# Swaps in a minibinder against an SMc04008-like domain-containing protein

The target is an SMc04008-like domain-containing protein from Alphaproteobacteria.

Target sequence: MTPEIDDKTAAAAFRRLIKHLQHRTDAQNVDLMGLAGFCRNCLGDWVSEASSGTLDREAARHAVYGMPYAEFKARYQQPATAEQLARMDASVAKNRHREELLDEALDESFPASDPPSMTEPGSKD

Starting binder: GSSYEEEIKKQLVATYEEIEAIDDRIAKLEAGPKSDANKKAIKILKALAKALWKIFEALAKLLN

Predicted structure:
């Protein structure tokens, strides 16, 4: 049985998480994506979603970075290498397992073309 | 690697940089007025970024 984390505790822990990431300016978002499939921008998206959009994406990013995102990029972001980007893509592919399941459902509707053979058993042939 | 592989790597990086440039343009619009024109521009830029992510994924698969 997984212990529950109440809202106050979760909020305090989340605030500590984003302060930690604000301190770790050496940790590139591309590397975080490659290792864990999320980065600071993902956290910003989650904050905006949890606010039902009352914090727009830029405001949510500002809260996560502790400064405007453009400023953080200018000060700390390094150009990504092809190797970092390939690792990120492979990692993000693991996030897309749900999308691959959706693509499989689309394949079932698409490659079968539209044969109603199951709806007319024994009626033709 | 091969010259084909090096060209794909260059295209991968370039595609990612274009996506980042689009994200920067979105961020500037989000920091500005919440006009209908800006909201429409943001929608278009998000659709373009999504298309570029598909190109990015295709390029990454060619490296494997």
């Amino acid at each position: 049985m997984t212990p529950e984390i109440d809202d106050k505790t979760a909020a305090a822990a989340f605030r500590r998480l984003i302060k930690h990431l604000q301190h770790r300016t050496d940790a590139q978002n591309v590397d975080l994506m490659g290792l864990a499939g999320f980065c600071r921008n993902c956290l910003g998206d989650w904050v905006s979603e949890a606010s039902s959009g009352t914090l727009d994406r830029e405001a949510a990013r500002h809260a996560v970075y502790g400064m405007p995102y453009a400023e953080f990029k200018a000060r700390y972001q390094q150009p990504a290498t092809a190797e970092q980007l390939a690792r990120m893509d492979a990692s993000v592919a693991k996030n897309r397992h749900r999308e691959e399941l959706l693509d499989e459902a689309l394949d079932e509707s698409f490659p079968a073309s539209d044969p109603p053979s199951m709806t007319e058993p024994g009626s033709k042939d | 690697g091969s010259s084909y592989e090096e060209e794909i790597k260059k295209q991968l990086v370039a595609t990612y940089e274009e996506i980042e440039a689009i994200d920067d343009r979105i961020a500037k619009l989000e920091a500005g007025p919440k006009s209908d024109a800006n909201k429409k521009a943001i929608k278009i830029l998000k659709a373009l970024a999504k298309a570029l992510w598909k190109i990015f994924e295709a390029l990454a698969k060619l490296l494997n």

All structures and binding outcomes here are computed predictions, not experimental measurements.

## Alanine in place of Lys9, tyrosine in place of Glu30

On the binder's first helix, Lys9 touches target Ala82 and pairs with Glu83, while Glu30 pairs with target Arg57 but lies near the like-charged Glu58. Introduced into the starting binder, the swaps produce a predicted gain in binding, and this candidate becomes the working design.

Ala9 only grazes Ala82. In a shifted pose, Tyr30 rests against target Asp56, Arg57 and Glu58, and binder Ala27 reaches Glu58. Trading repulsion for ring packing plausibly outweighs the lost salt bridges.

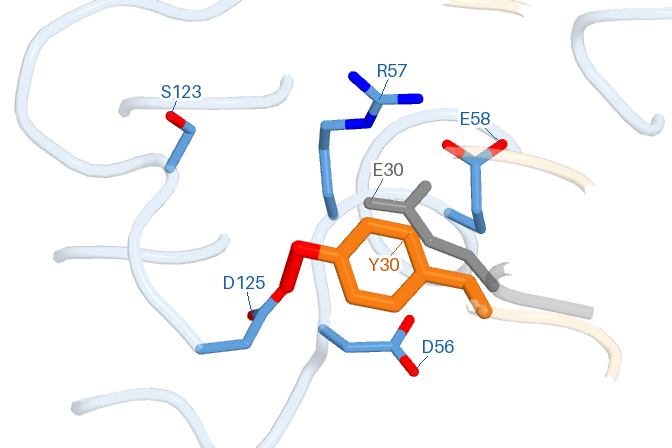
Tyrosine (orange) in place of Glu30 (gray), with target residues including Asp56, Arg57 and Glu58 (blue). The close-ups each come from a single predicted structure, whose polar contacts are dashed; the description keeps to bonds found in a majority of the models.

## Aspartate in place of Glu57, valine in place of Ala60

On the second helix, Glu57 sits near the target's like-charged Asp89, which Ala60 touches. The prediction classes this candidate as strongly affinity-reducing.

Asp57 adds a salt bridge to target Arg96, and Val60 reaches Ala86. However, the binder shifts and its first helix loses contacts with target Glu58 and Arg61, which may cost more than the local gains.

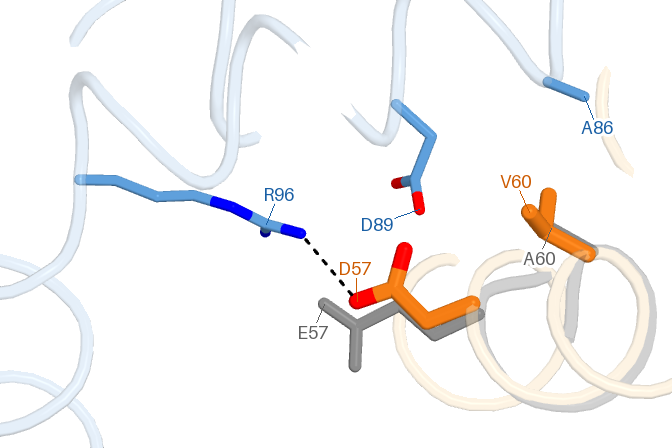
Aspartate at 57 and valine at 60, with target Ala86, Asp89 and Arg96.

## Leucine in place of Tyr16, tyrosine in place of Ala27, histidine in place of Tyr30

Tyr16 lies against target Ala80, Leu85 and Met88; Ala27 meets target Glu58, and Tyr30 covers Asp56 through Glu58. With these swaps, the modelled binder appears to bind far less tightly.

No reliable binding arrangement emerges. Shrinking two interface rings may remove needed packing.

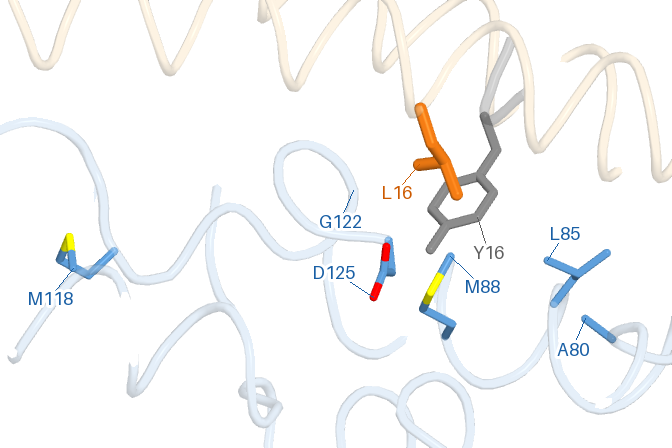
Leucine in place of Tyr16, near target Ala80, Leu85 and Met88.

## Glutamate in place of Asp24, glycine in place of Ala27, isoleucine in place of Lys34

Asp24 pairs with target Lys73, Ala27 touches target Glu58, and Lys34, in the binder's loop, pairs with target Asp56. The swaps produce a large predicted loss in binding.

The binder's placement becomes uncertain. Isoleucine cannot form a salt bridge, and glycine may loosen the helix.

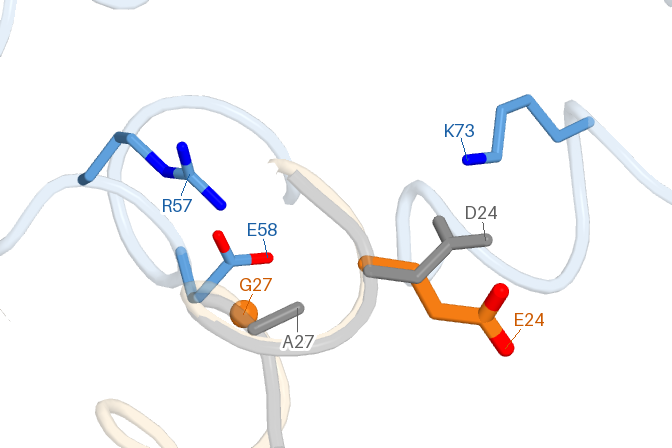
Glutamate at 24 and glycine at 27, with target Arg57, Glu58 and Lys73.

## Alanine in place of Val13, tyrosine in place of Phe56

Val13 touches target Ala82, and Phe56 nestles against target Leu85, Met88 and Asp89. Computed affinity falls sharply for this candidate.

It has no dependable pose. Alanine offers less packing, and a hydroxyl at 56 may suit this largely nonpolar patch poorly.

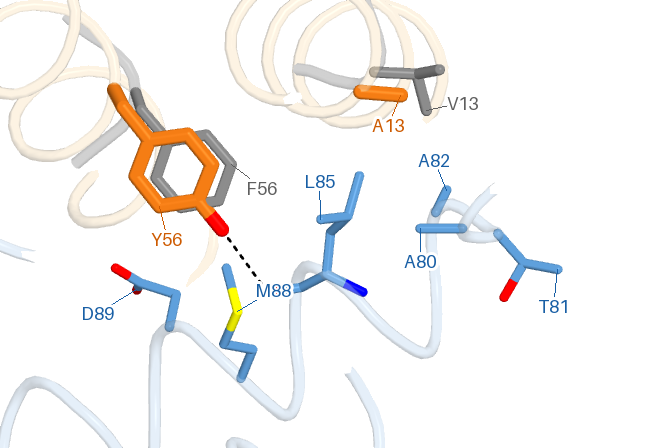
Tyrosine at 56 and alanine at 13, with target Ala82, Leu85, Met88 and Asp89.

## Isoleucine in place of Leu12, aspartate in place of Ala27, glutamate in place of Tyr30, histidine in place of Trp53

Leu12 contacts target Ala82 and Leu85, Ala27 and Tyr30 share target Glu58, and Trp53 meets target Met88, Pro115 and Met118. With the four swaps, the binder is predicted to bind much less tightly.

Ile12 retains only Leu85, and His53 touches only Pro116. Both new acids pair with target Arg57, while binder Asp23 loses that partner and Tyr16 leaves Ala80. The acids may simply compete for one arginine.

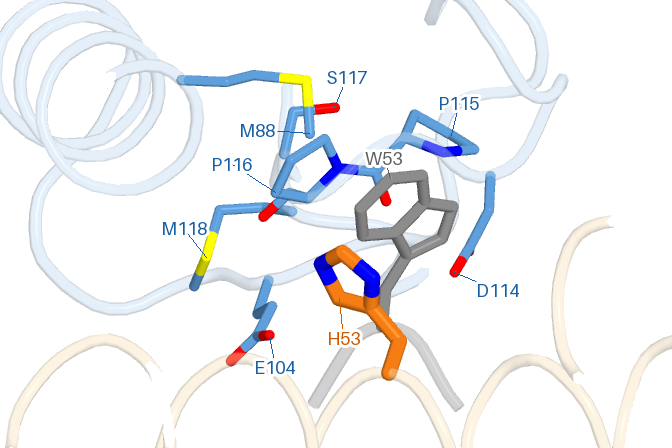
Histidine in place of Trp53, near target Met88, Pro115, Pro116 and Met118.

## Threonine in place of Ala9, phenylalanine in place of Leu12, proline in place of Asp24

Ala9 brushes target Ala82, Leu12 contacts Ala82 and Leu85, and Asp24 pairs with target Lys73. In the working design, the swaps produce a steep drop in predicted binding.

The complex cannot be modelled with confidence. Proline removes a salt bridge and probably distorts the first helix.

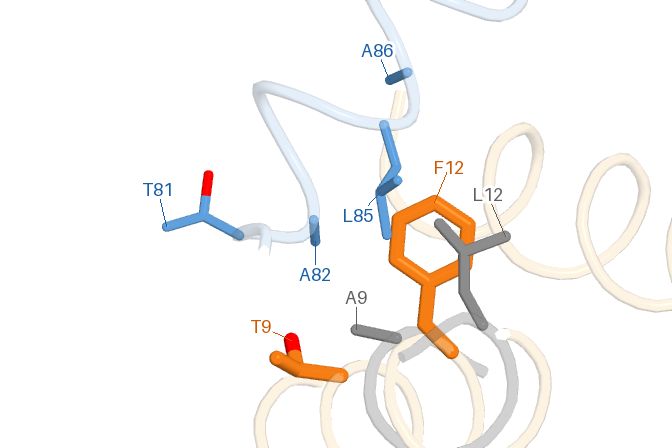
Phenylalanine at 12 and threonine at 9, with target Ala82 and Leu85.

## Isoleucine in place of Val13, histidine in place of Lys50, aspartate in place of Phe56

Val13 touches target Ala82, Lys50 has no regular partner, and Phe56 covers target Leu85, Met88 and Asp89. The candidate is computed to be strongly affinity-reducing.

Its pose is unresolved. Aspartate at 56 likely suffers from both nonpolar neighbours and the negative charge of target Asp89.

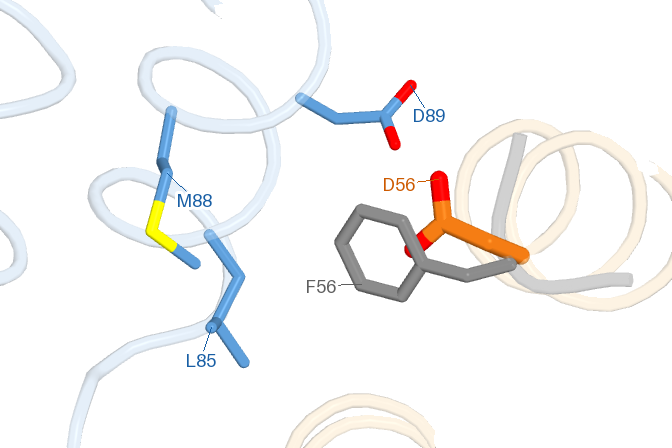
Aspartate in place of Phe56, with target Leu85, Met88 and Asp89.

## Phenylalanine in place of Tyr16, alanine in place of Glu57, glutamate in place of Ala60

Tyr16 contacts target Ala80, Leu85 and Met88, while Glu57 and Ala60 flank target Asp89. With these swaps, the binder appears far more weakly bound in the prediction.

No trustworthy placement results. Although one acid is removed, Glu60 may put another directly against target Asp89.

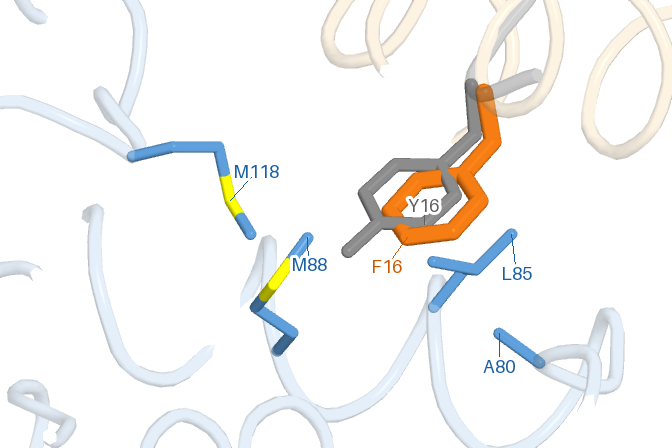
Phenylalanine in place of Tyr16, near target Ala80, Leu85 and Met88.

## Tryptophan in place of Tyr16, histidine in place of Trp53, isoleucine in place of Phe56

All three original rings touch target Met88, and Tyr16 and Phe56 also share Leu85. Together, the swaps produce a large loss in predicted binding.

The binder finds no convincing position. Smaller residues at 53 and 56 may leave the patch poorly covered.

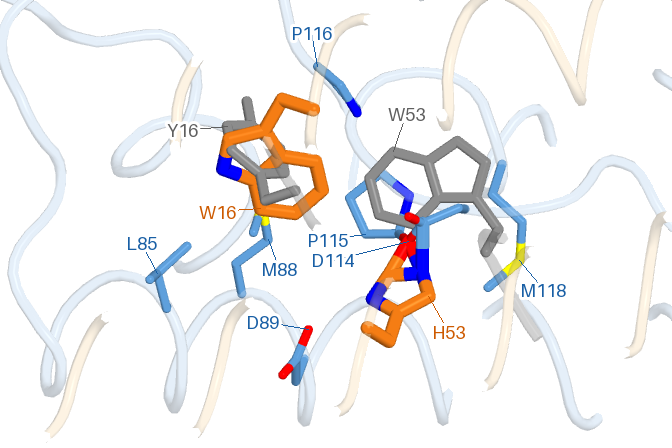
Tryptophan at 16 and histidine at 53, with target Leu85, Met88 and Pro115.

## Tryptophan in place of Tyr16, serine in place of Ala27, valine in place of Ala60

Tyr16 rests on target Ala80, Leu85 and Met88, Ala27 on target Glu58, and Ala60 on target Asp89. The prediction classes this candidate as affinity-enhancing, and it becomes the working design.

In a shifted pose, Trp16 keeps Leu85 and Met88, Ser27 hydrogen-bonds to Arg57 and Glu58, and Val60 adds target Ala86. A small hydroxyl seems suited to those opposite charges. Trp16 and Val60 each appeared in a candidate predicted to bind less well, so context evidently matters.

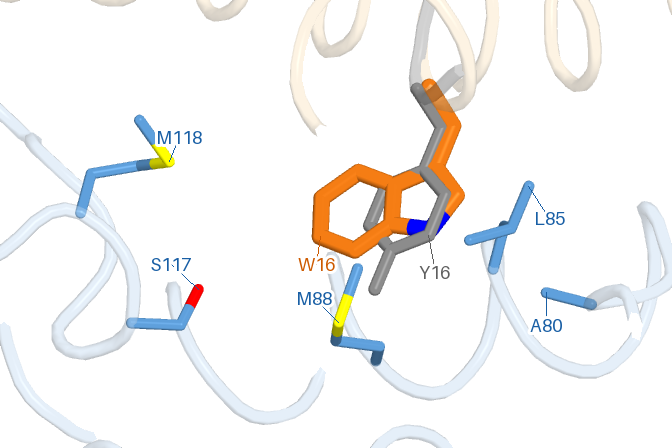
Tryptophan in place of Tyr16, near target Ala80, Leu85 and Met88.

## Isoleucine in place of Ala9, phenylalanine in place of Leu12, valine in place of Trp16, histidine in place of Lys54

Ala9 skims target Ala82, Leu12 and Trp16 share target Leu85, and Lys54 makes no lasting contact. With these swaps, the binder is expected to bind far less tightly.

Its position is uncertain. Valine may leave a gap at 16, and Phe12 may crowd the interface.

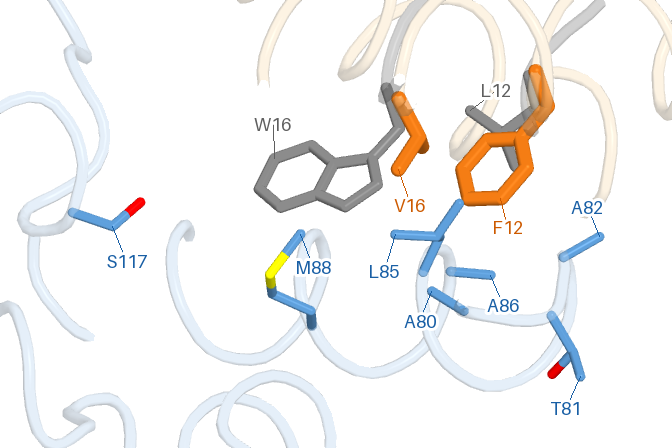
Valine at 16 and phenylalanine at 12, with target Ala82, Leu85 and Met88.

## Isoleucine in place of Ser27, threonine in place of Tyr30 and Lys50, serine in place of Lys54

Ser27 hydrogen-bonds to target Arg57 and Glu58, beside Tyr30. Lys50 grazes target Ala112 and Asp114, and Lys54 has no steady partner. The swaps produce a large predicted loss in binding.

Ile27 contacts target Glu58 and Tyr69, but the other new residues engage nothing consistently. The binder shifts: Val13 gains target Thr81, while Lys34 loses Asp56 and Phe56 loses Met88. Removing Ser27's hydrogen bonds and Tyr30's ring probably loosens the fit.

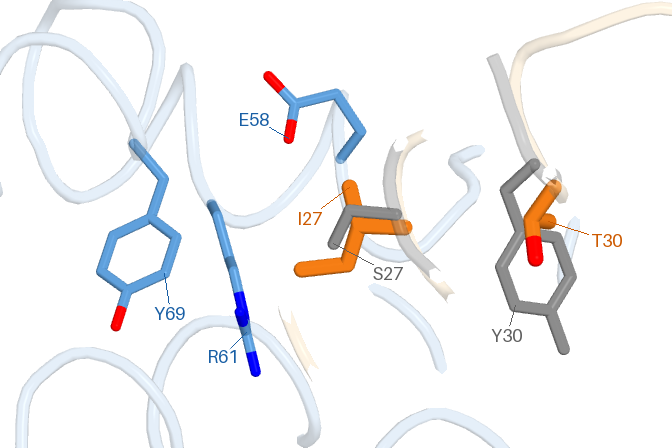
Isoleucine at 27 and threonine at 30, with target Glu58, Arg61 and Tyr69.

## Phenylalanine in place of Tyr30, tyrosine in place of Phe56, serine in place of Glu57

Tyr30 covers target Asp56 through Glu58, Phe56 covers target Leu85, Met88 and Asp89, and Glu57 lies near Asp89. By prediction, the candidate is strongly affinity-reducing.

No credible pose emerges. This repeats the earlier result with Tyr56, hinting that its hydroxyl is unwelcome, though neither candidate isolates it.

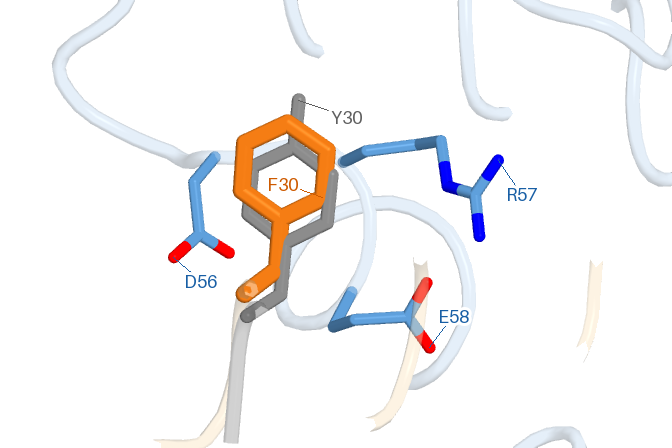
Phenylalanine in place of Tyr30, with target Asp56, Arg57 and Glu58.

## Lysine in place of Ala9, isoleucine in place of Leu12, aspartate in place of Glu17 and Glu57

Ala9 brushes target Ala82, Leu12 contacts Ala82 and Leu85, Glu17 has no regular partner, and Glu57 neighbours target Asp89. With these swaps, the modelled binder appears to bind more tightly, and it becomes the working design.

The pose shifts, and Lys9 regains Ala82 and the salt bridge to target Glu83, a plausible source of the gain. Ile12 keeps Leu85, Asp17 stays unengaged, and Asp57 touches Asp89 despite their like charges.

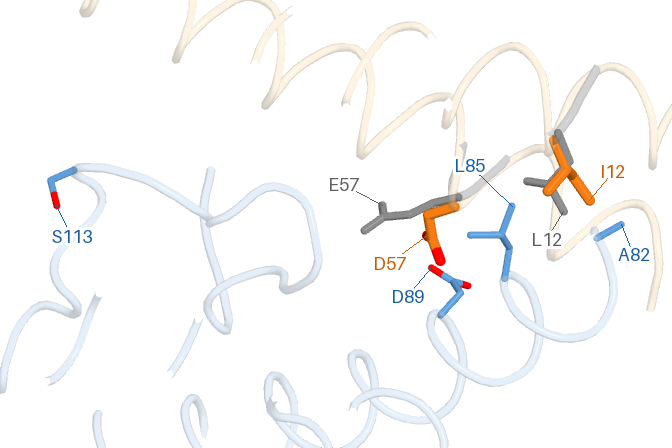
Aspartate at 57 and isoleucine at 12, with target Ala82, Leu85 and Asp89.

## Glutamate in place of Ile12, methionine in place of Phe56

Both original residues contact target Leu85, and Phe56 also meets Met88 and Asp89. Introduced into the working design, the swaps produce a large computed loss in binding.

The binder cannot be placed reliably. A charge beside Leu85 is probably costly, and flexible methionine may pack less well than a ring.

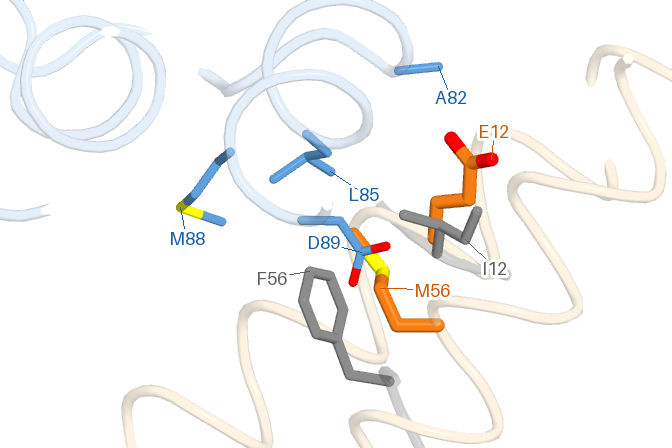
Methionine at 56 and glutamate at 12, with target Leu85, Met88 and Asp89.

## Tryptophan in place of Val13, methionine in place of Tyr30, histidine in place of Trp53

Val13 touches target Ala82, Tyr30 covers target Asp56 through Glu58, and Trp53 now only skims the target around Met88 and Pro115. The prediction classes this candidate as affinity-reducing.

The binder adopts a different pose, with Trp13 on target Leu85 and Met88, His53 on Arg96, and Met30 disengaged. The bulk at 13 may force the rearrangement.

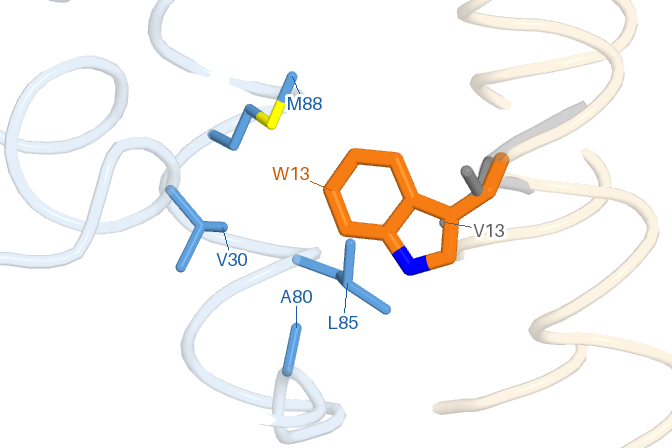
Tryptophan in place of Val13, with target Ala80, Leu85 and Met88.

## Isoleucine in place of Val13, phenylalanine in place of Trp16, leucine in place of Ile26 and Phe56

Val13 touches target Ala82, Ile26 touches target Arg57, and Trp16 and Phe56 share target Leu85 and Met88. With these swaps, the binder is predicted to bind less tightly.

Ile13 and Phe16 keep those partners, but Leu26 and Leu56 barely reach the target. As the pose shifts, Ser27 packs less against target Glu58 and Tyr30 leaves Asp56. Looser packing likely explains the decline.

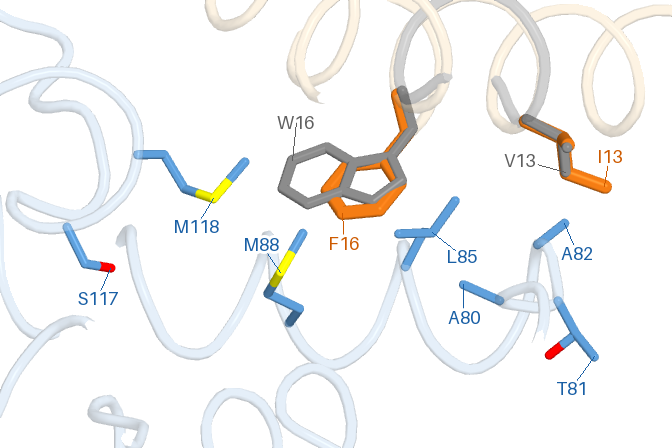
Phenylalanine at 16 and isoleucine at 13, with target Ala82, Leu85 and Met88.

## Tyrosine in place of Lys46 and Lys50

On the second helix, Lys46 has no steady partner and Lys50 grazes target Ala112. The swaps produce essentially no net change in predicted binding, and the working design stays.

Tyr46 hydrogen-bonds to target Arg57 and touches Met118 and Thr119, while Tyr50 is unengaged. Ser27 loses its packing against target Glu58 as the pose shifts, perhaps cancelling the gain.

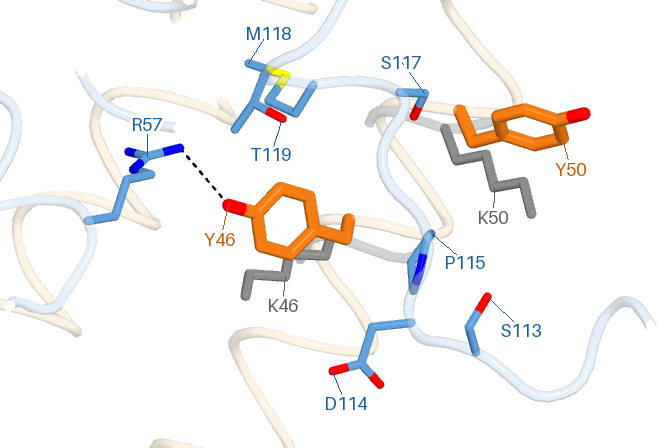
Tyrosines at 46 and 50, near target Arg57, Met118 and Thr119.

## What the predictions favor

The best design has a confidently modelled interface and is predicted to bind far better than the start. It carries Ile12, Trp16, Asp17, Ser27, Tyr30, Asp57 and Val60, with Lys9 restored.

Final binder: GSSYEEEIKKQIVATWDEIEAIDDRISKLYAGPKSDANKKAIKILKALAKALWKIFDALVKLLN

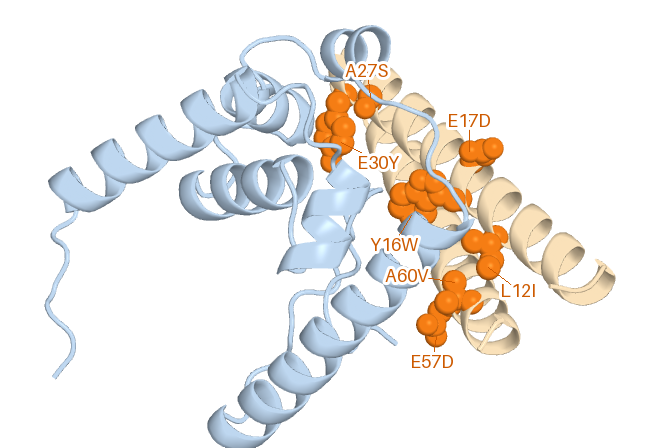
The final complex, with the target pale blue, the binder pale orange and changed side chains as orange spheres.

No swap is tested alone, so individual preferences are inferences. Around target Leu85 and Met88, the predictions favor an aliphatic residue at binder position 12, a large aromatic at 16 and phenylalanine at 56. Valines at 13 and 60 suit target Ala82 and Ala86. Along target Asp56, Arg57 and Glu58, they favor isoleucine at 26, a small hydrogen-bonding residue at 27 and tyrosine at 30. Complementary charges complete the interface: binder Lys9 with target Glu83, Asp23 with Arg57 and Arg61, Asp24 with Lys73, and Lys34 with Asp56.

The predictions disfavor acids at binder positions 12, 56 and 60, extra acids crowding target Arg57, aliphatic residues at 16, and proline or glycine within the first helix. Every candidate that replaces Tyr30, Trp53 or Phe56 is predicted to bind less well.